User: Which surface of the target, a DUF1825 domain-containing protein, does this minibinder cover?
Target: MSFFQSELVRGDIQEMIELQQFCFRSAMNFVLLNDERKLDYIDKLELLIEKQKLFHFRIKLSEDPEAKSVLESMKQGIVMLGATPDMTIEEMFDELLEKVVVMRQQLEAKG
Starting binder: SSFRVKLAELMYLSFKINYKIIEILENEEDDDVDEDDREELRELIDEYEDVLKEFLEEFKEEEEEEEEEEE

Reply: It covers a largely hydrophobic surface formed by the target's helices. The binder's first helix runs from the target's Phe4, past Met74 and Leu96, to Met103, while its second lies along the target's Ile13, Ile17, Phe24 and Met28. Every structure and binding outcome here is a computational prediction, with nothing measured.

User: How would you describe the impact of swapping the binder's arginine 4 to proline?

Reply: Negligible, most likely. Arg4, early in the first helix, rests against the target's Phe4 and Val70 and forms a salt bridge with its Glu66. Proline only touches Glu66, so that bridge seems dispensable. Helices often tolerate proline in their first turn. The starting binder remains the best design so far.

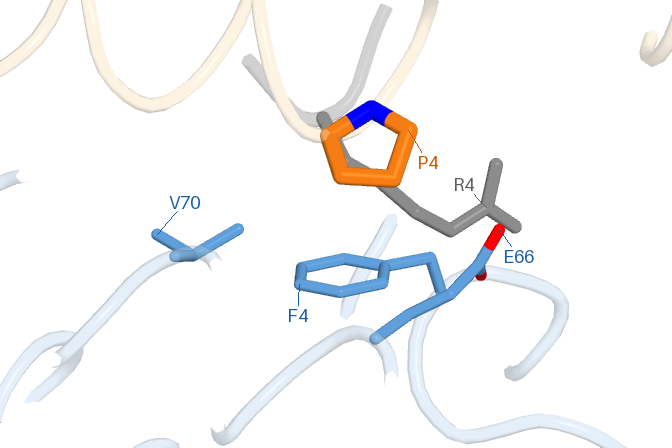
Arginine 4 to proline near the target's Phe4, Glu66 and Val70, with the old side chain gray, the new one orange and target residues blue. Only one of the repeated predictions is pictured each time, with dashes for its possible hydrogen bonds; the text follows the consensus of the predictions, so the two can differ.

User: Should the alanine 8 to glutamate variant bind worse than the best design so far?

Reply: Yes, it is predicted to bind worse. Ala8, in the first helix, sits against the target's Ser73. Glutamate adds a hydrogen bond there and reaches Val70, but the binder's Met11 and Phe59 lose touch with the target's Gln52 and Ile13, respectively. A larger, charged group may fit poorly in this close approach, so alanine stays.

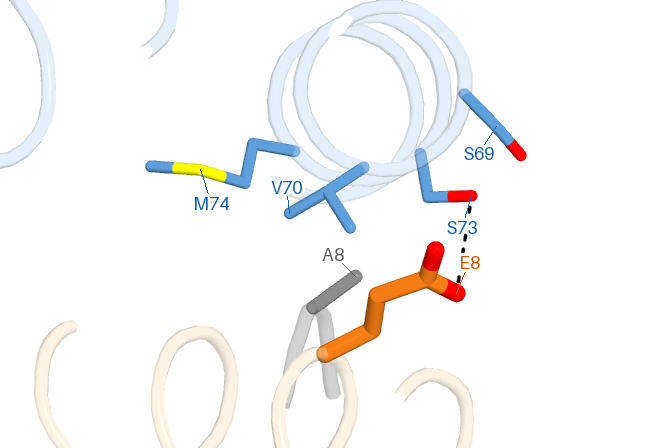
Alanine 8 to glutamate, with the target's Ser69, Val70, Ser73 and Met74.

User: What is the expected effect of tyrosine 12 to isoleucine?

Reply: It is expected to have little effect. One turn further along, Tyr12 lies over the target's Gly77 and Leu81. Isoleucine keeps Gly77 and trades Leu81 for Met74, plausibly an even exchange of hydrophobic surface. The swap is not kept.

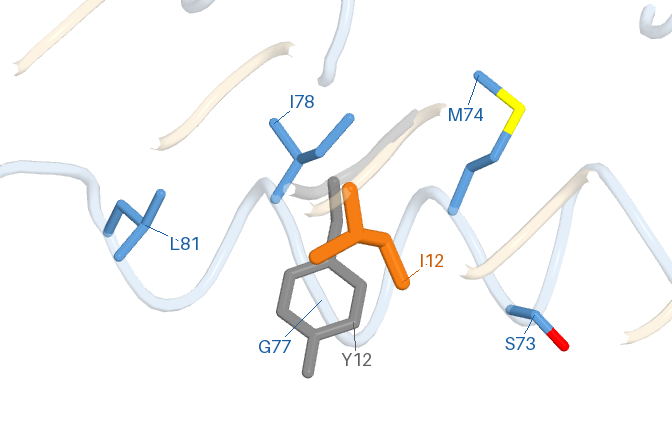
Tyrosine 12 to isoleucine, with the target's Met74, Gly77, Ile78 and Leu81.

User: Would arginine 42 to isoleucine compromise the binder's hold?

Reply: Unlikely; the predicted hold stays about the same. Arg42, in the second helix, only grazes the target's Met28. Isoleucine settles against it, but this peripheral contact apparently adds too little to matter, and the starting binder stands.

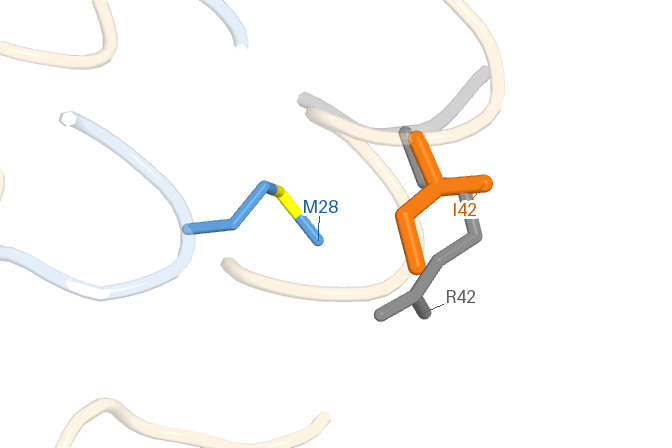
Arginine 42 to isoleucine beside the target's Met28.

User: How does glutamate 29 to methionine look for binding?

Reply: Promising: predicted binding improves. Glu29, at the end of the first helix, has no lasting contact with the target. Methionine nestles against the target's Met103, Gln106 and Leu107, and its backbone hydrogen-bonds to Lys110. The binder's Arg38 also gains a hydrogen bond to the backbone of the target's Met28. A flexible, nonpolar side chain probably extends the interface onto a patch that glutamate leaves unused. This variant becomes the best design so far.

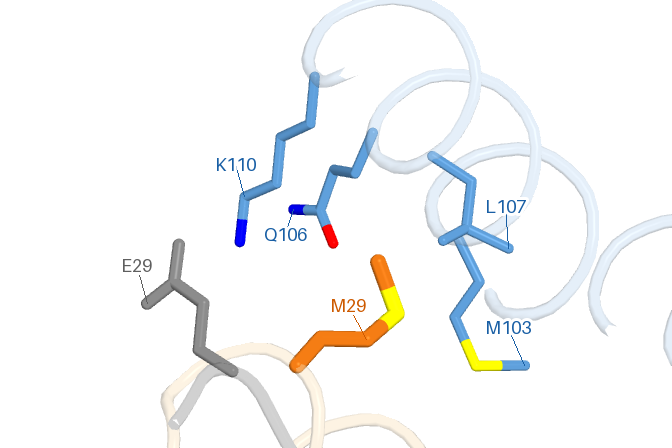
Glutamate 29 to methionine, with the target's Met103, Gln106, Leu107 and Lys110.

User: Characterise the binding outcome of methionine 11 to phenylalanine.

Reply: Essentially unchanged binding is predicted against the Met29 design. Met11, in the first helix, fits among the target's Gln52, Phe55 and Met74. The ring keeps Met74 and otherwise shifts to His56 and Phe93. This pocket seems to accept either hydrophobic shape, and methionine stays.

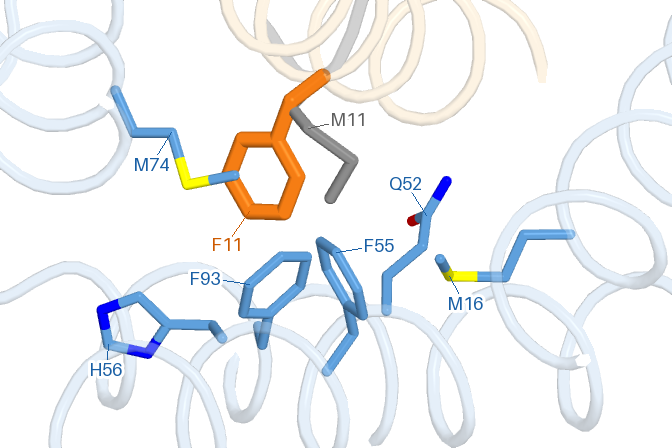
Methionine 11 to phenylalanine, with the target's Gln52, Phe55, His56, Met74 and Phe93.

User: What impact does tyrosine 12 to isoleucine have with Met29 in place?

Reply: Negligible again, most likely. Here tyrosine covers the target's Gly77, Ile78 and Leu81, whereas isoleucine covers Met74 and Gly77. The agreement across both backgrounds suggests that this site does not require an aromatic ring. Tyr12 remains.

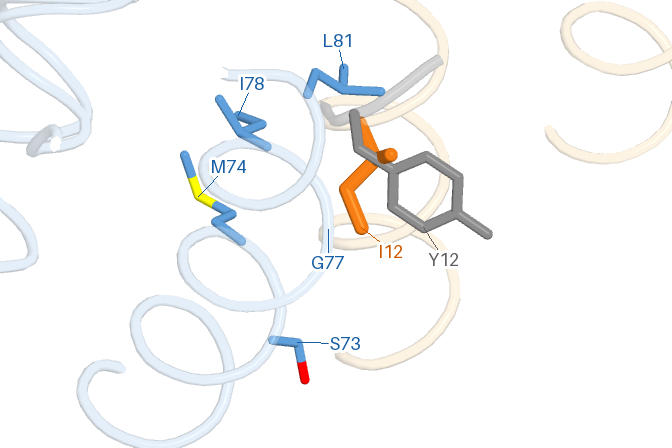
Tyrosine 12 to isoleucine in the Met29 design, with the target's Met74, Gly77, Ile78 and Leu81.

User: Should isoleucine 22 to valine bind worse than the best design so far?

Reply: Yes, worse in the predictions. Ile22, in the first helix, is surrounded by the target's Leu45, Leu96, Lys99, Val100 and Met103. Valine is one carbon smaller and no longer reaches Leu45 or Val100. That probably leaves a hydrophobic pocket underfilled, and isoleucine is retained.

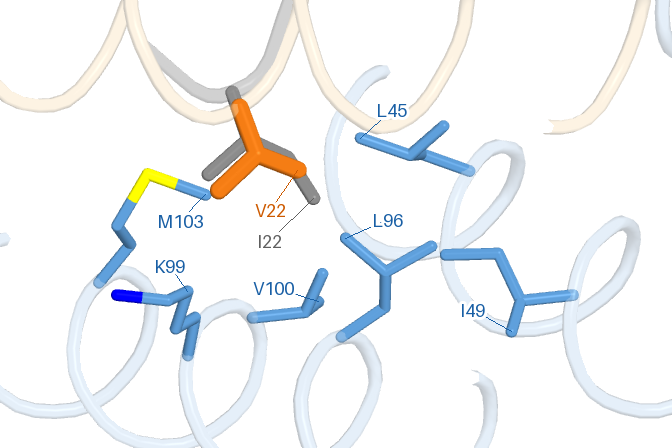
Isoleucine 22 to valine, with the target's Leu45, Leu96, Lys99, Val100 and Met103.

User: In short, what should isoleucine 17 to valine do to binding?

Reply: It is expected to diminish binding. At this first-helix position, both side chains touch the target's Phe24, so the contacts do not explain the drop. Valine may cover the ring less fully or support the helix less well. The binder keeps Ile17.

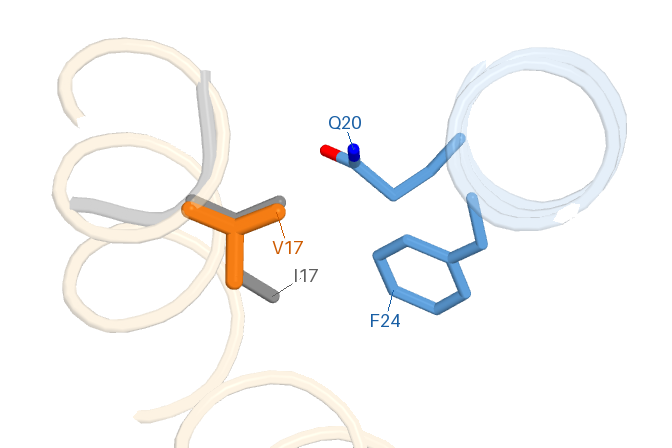
Isoleucine 17 to valine, with the target's Gln20 and Phe24.

User: Would phenylalanine 59 to tryptophan loosen the hold on the target?

Reply: Unlikely; the modelled hold is much the same. Both rings, on the second helix, lean on the target's Arg10 and Ile13. A backbone hydrogen bond to Arg10 disappears, while the binder's Glu66 gains a salt bridge with that arginine. The larger ring seems to fit without adding anything useful, so Phe59 stays.

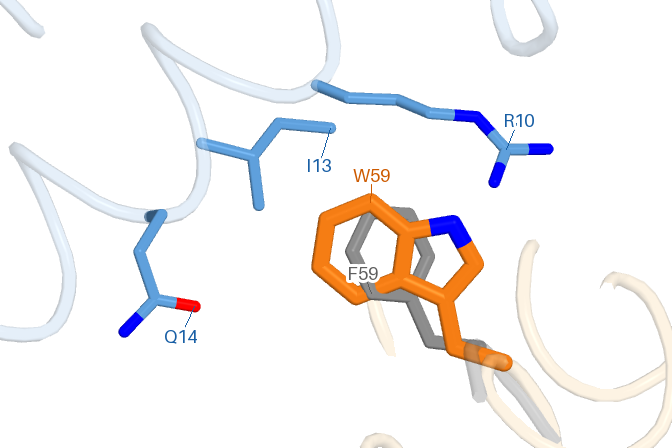
Phenylalanine 59 to tryptophan, with the target's Arg10, Ile13 and Gln14.

User: How does methionine 11 to glutamate look?

Reply: Poor; predicted binding deteriorates. Of methionine's partners on the target, glutamate keeps Met74 but loses Gln52 and Phe55. Since phenylalanine also gives those up without a penalty, the likelier cause is a charge placed in a hydrophobic pocket with nothing to replace the lost packing. The swap is dropped.

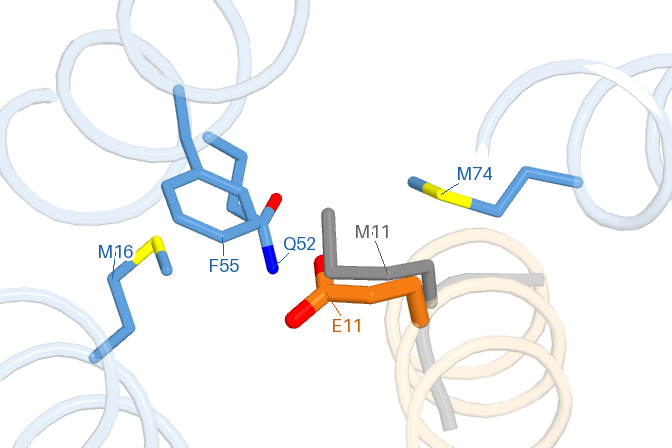
Methionine 11 to glutamate, with the target's Met16, Gln52, Phe55 and Met74.

User: Characterise the outcome of tyrosine 48 to arginine.

Reply: About the same binding is predicted. Tyr48, in the second helix, lies against the target's Gln20 and Phe24. Arginine preserves that packing and hydrogen-bonds to Gln20 and Gln21, but the binder's Ser14 loses its bond to the target's Gln52. Gains and losses may cancel, and tyrosine stays.

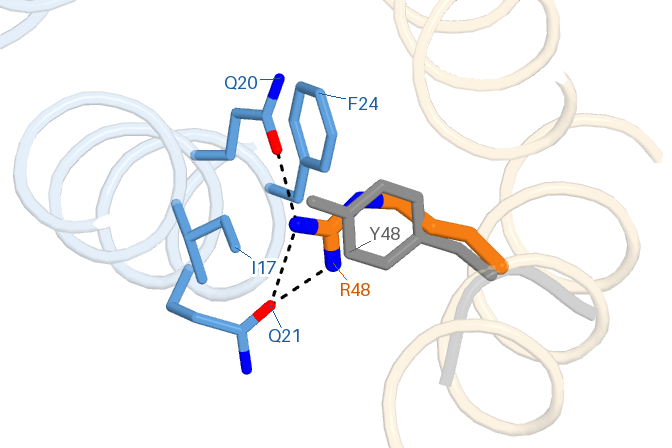
Tyrosine 48 to arginine, with the target's Gln20, Gln21 and Phe24.

User: How would you describe the impact of phenylalanine 15 to leucine?

Reply: Positive, most likely. Phe15, midway along the first helix, contacts the target's Met92, Phe93 and Leu96. Leucine keeps Met92 and Phe93 and exchanges Leu96 for Ile78. The binder's Tyr19 now lies against Met92 and hydrogen-bonds to its backbone, and Met11 reaches the target's Ile59, although Met29 loses its bond to the target's Lys110. A smaller hydrophobic group may let the helix seat more comfortably. With Leu15 and Met29, this is now the best design so far.

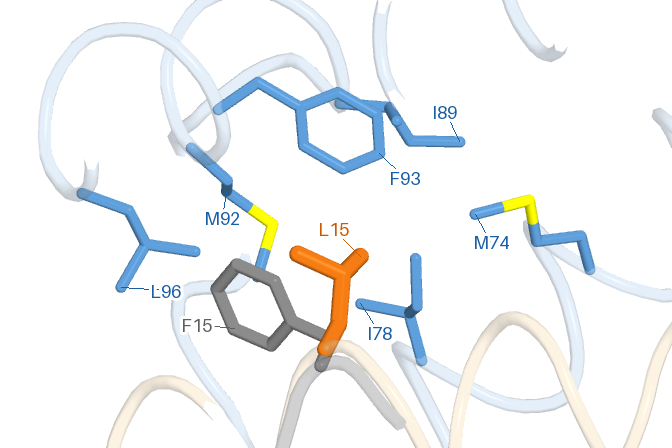
Phenylalanine 15 to leucine, with the target's Ile78, Met92, Phe93 and Leu96.

User: Should arginine 42 to methionine bind worse than that design?

Reply: No, it is predicted to bind about the same. Like isoleucine, methionine turns a glancing contact with the target's Met28 into a firmer one. The binder's Arg38 meanwhile loses its hydrogen bond to that residue's backbone. Neither hydrophobic swap at this edge brings a predicted gain, so Arg42 remains.

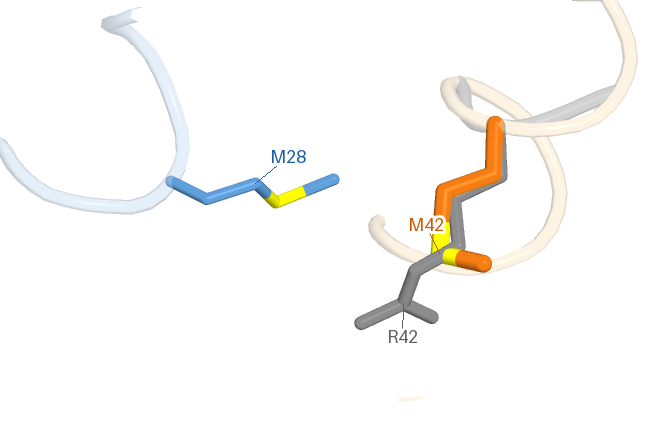
Arginine 42 to methionine beside the target's Met28.

User: What is the expected effect of isoleucine 45 to glycine?

Reply: Little or none is expected. Ile45, in the second helix, rests on the target's Phe24, which glycine hardly reaches. The binder's Glu49 gains a hydrogen bond to the target's Gln21, and other binder residues also cover Phe24, which may cushion the loss. Glycine tends to destabilise helices in general, and it is not carried forward.

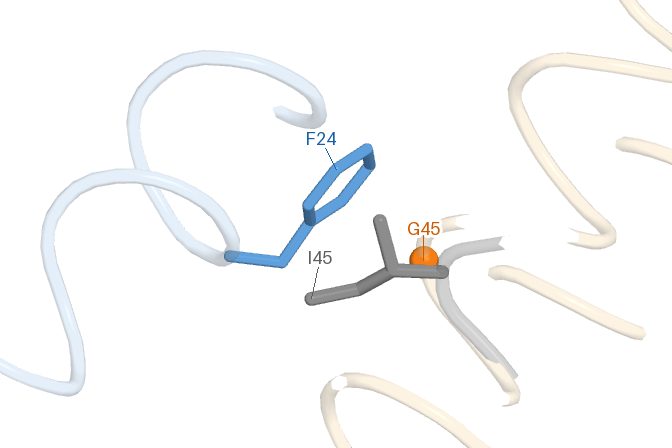
Isoleucine 45 to glycine beside the target's Phe24.

User: Would aspartate 46 to glutamate compromise the hold?

Reply: Unlikely; the computed hold stays roughly as it is. Neither side chain at this second-helix position makes steady contact with the target, and the charge is the same. Asp46 stays.

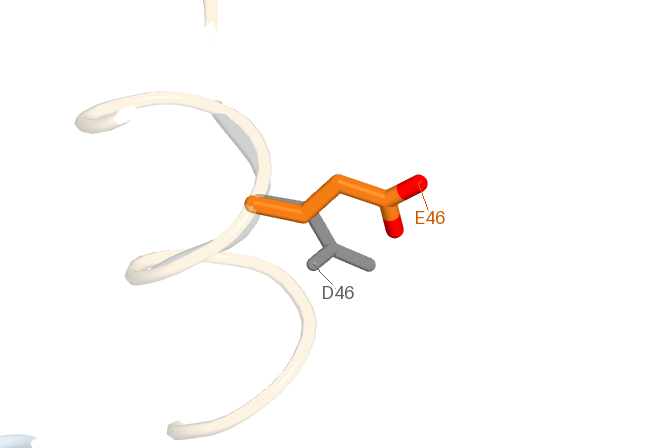
Aspartate 46 to glutamate, with no target residue close enough to be drawn.

User: How does asparagine 18 to aspartate look for binding?

Reply: Unremarkable, with predicted binding about unchanged. Asn18, in the first helix, hydrogen-bonds to the target's Gln20 and Gln52. Aspartate keeps these bonds and also touches Leu96. The glutamines can donate hydrogen bonds to either side chain, which may explain why a charge is tolerated here. Asparagine is retained.

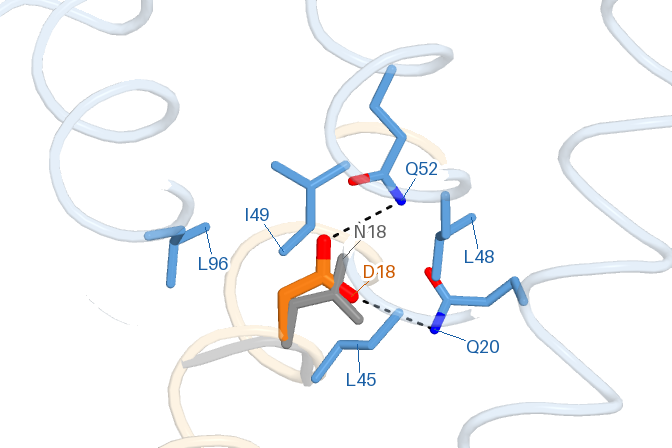
Asparagine 18 to aspartate, with the target's Gln20, Gln52 and Leu96.

User: Which design comes out best overall?

Reply: The one combining glutamate 29 to methionine with phenylalanine 15 to leucine. It is predicted to bind far better than the starting binder, with a confidently modelled interface.
Final binder: SSFRVKLAELMYLSLKINYKIIEILENEMDDDVDEDDREELRELIDEYEDVLKEFLEEFKEEEEEEEEEEE

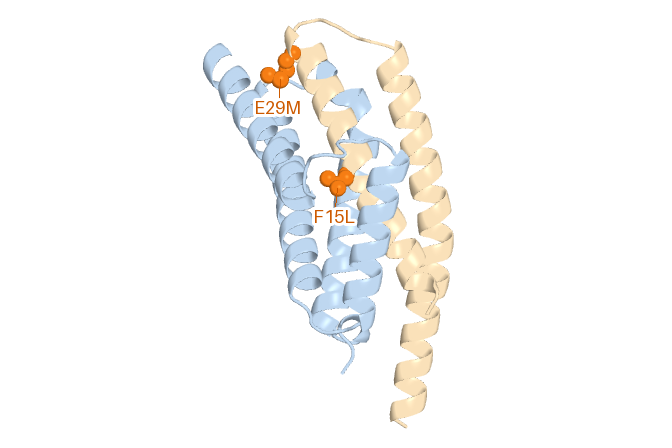
The final complex, with the target pale blue, the binder pale orange and the changed side chains, Leu15 and Met29, as orange spheres.

User: What does this target want from a binder?

Reply: The predictions favor a well-fitted hydrophobic stripe along the binder's first helix. That means methionine or phenylalanine at 11 near the target's Met74, leucine over phenylalanine at 15 against Ile78, Met92 and Phe93, and methionine at 29 to reach Met103 and Leu107. They prefer isoleucine to valine both at 17, beside the target's Phe24, and at 22, in the pocket between Leu45 and Leu96. Position 18 takes asparagine or aspartate as a partner for the target's Gln20 and Gln52.

The second helix covers the target's Ile13, Ile17 and Phe24 and tolerates the swaps tried at binder positions 42, 45, 46, 48 and 59, as the first helix does at 4 and 12. The changes to avoid, on these predictions, are glutamate in place of the binder's small Ala8 or hydrophobic Met11, and trimming its Ile17 or Ile22 to valine.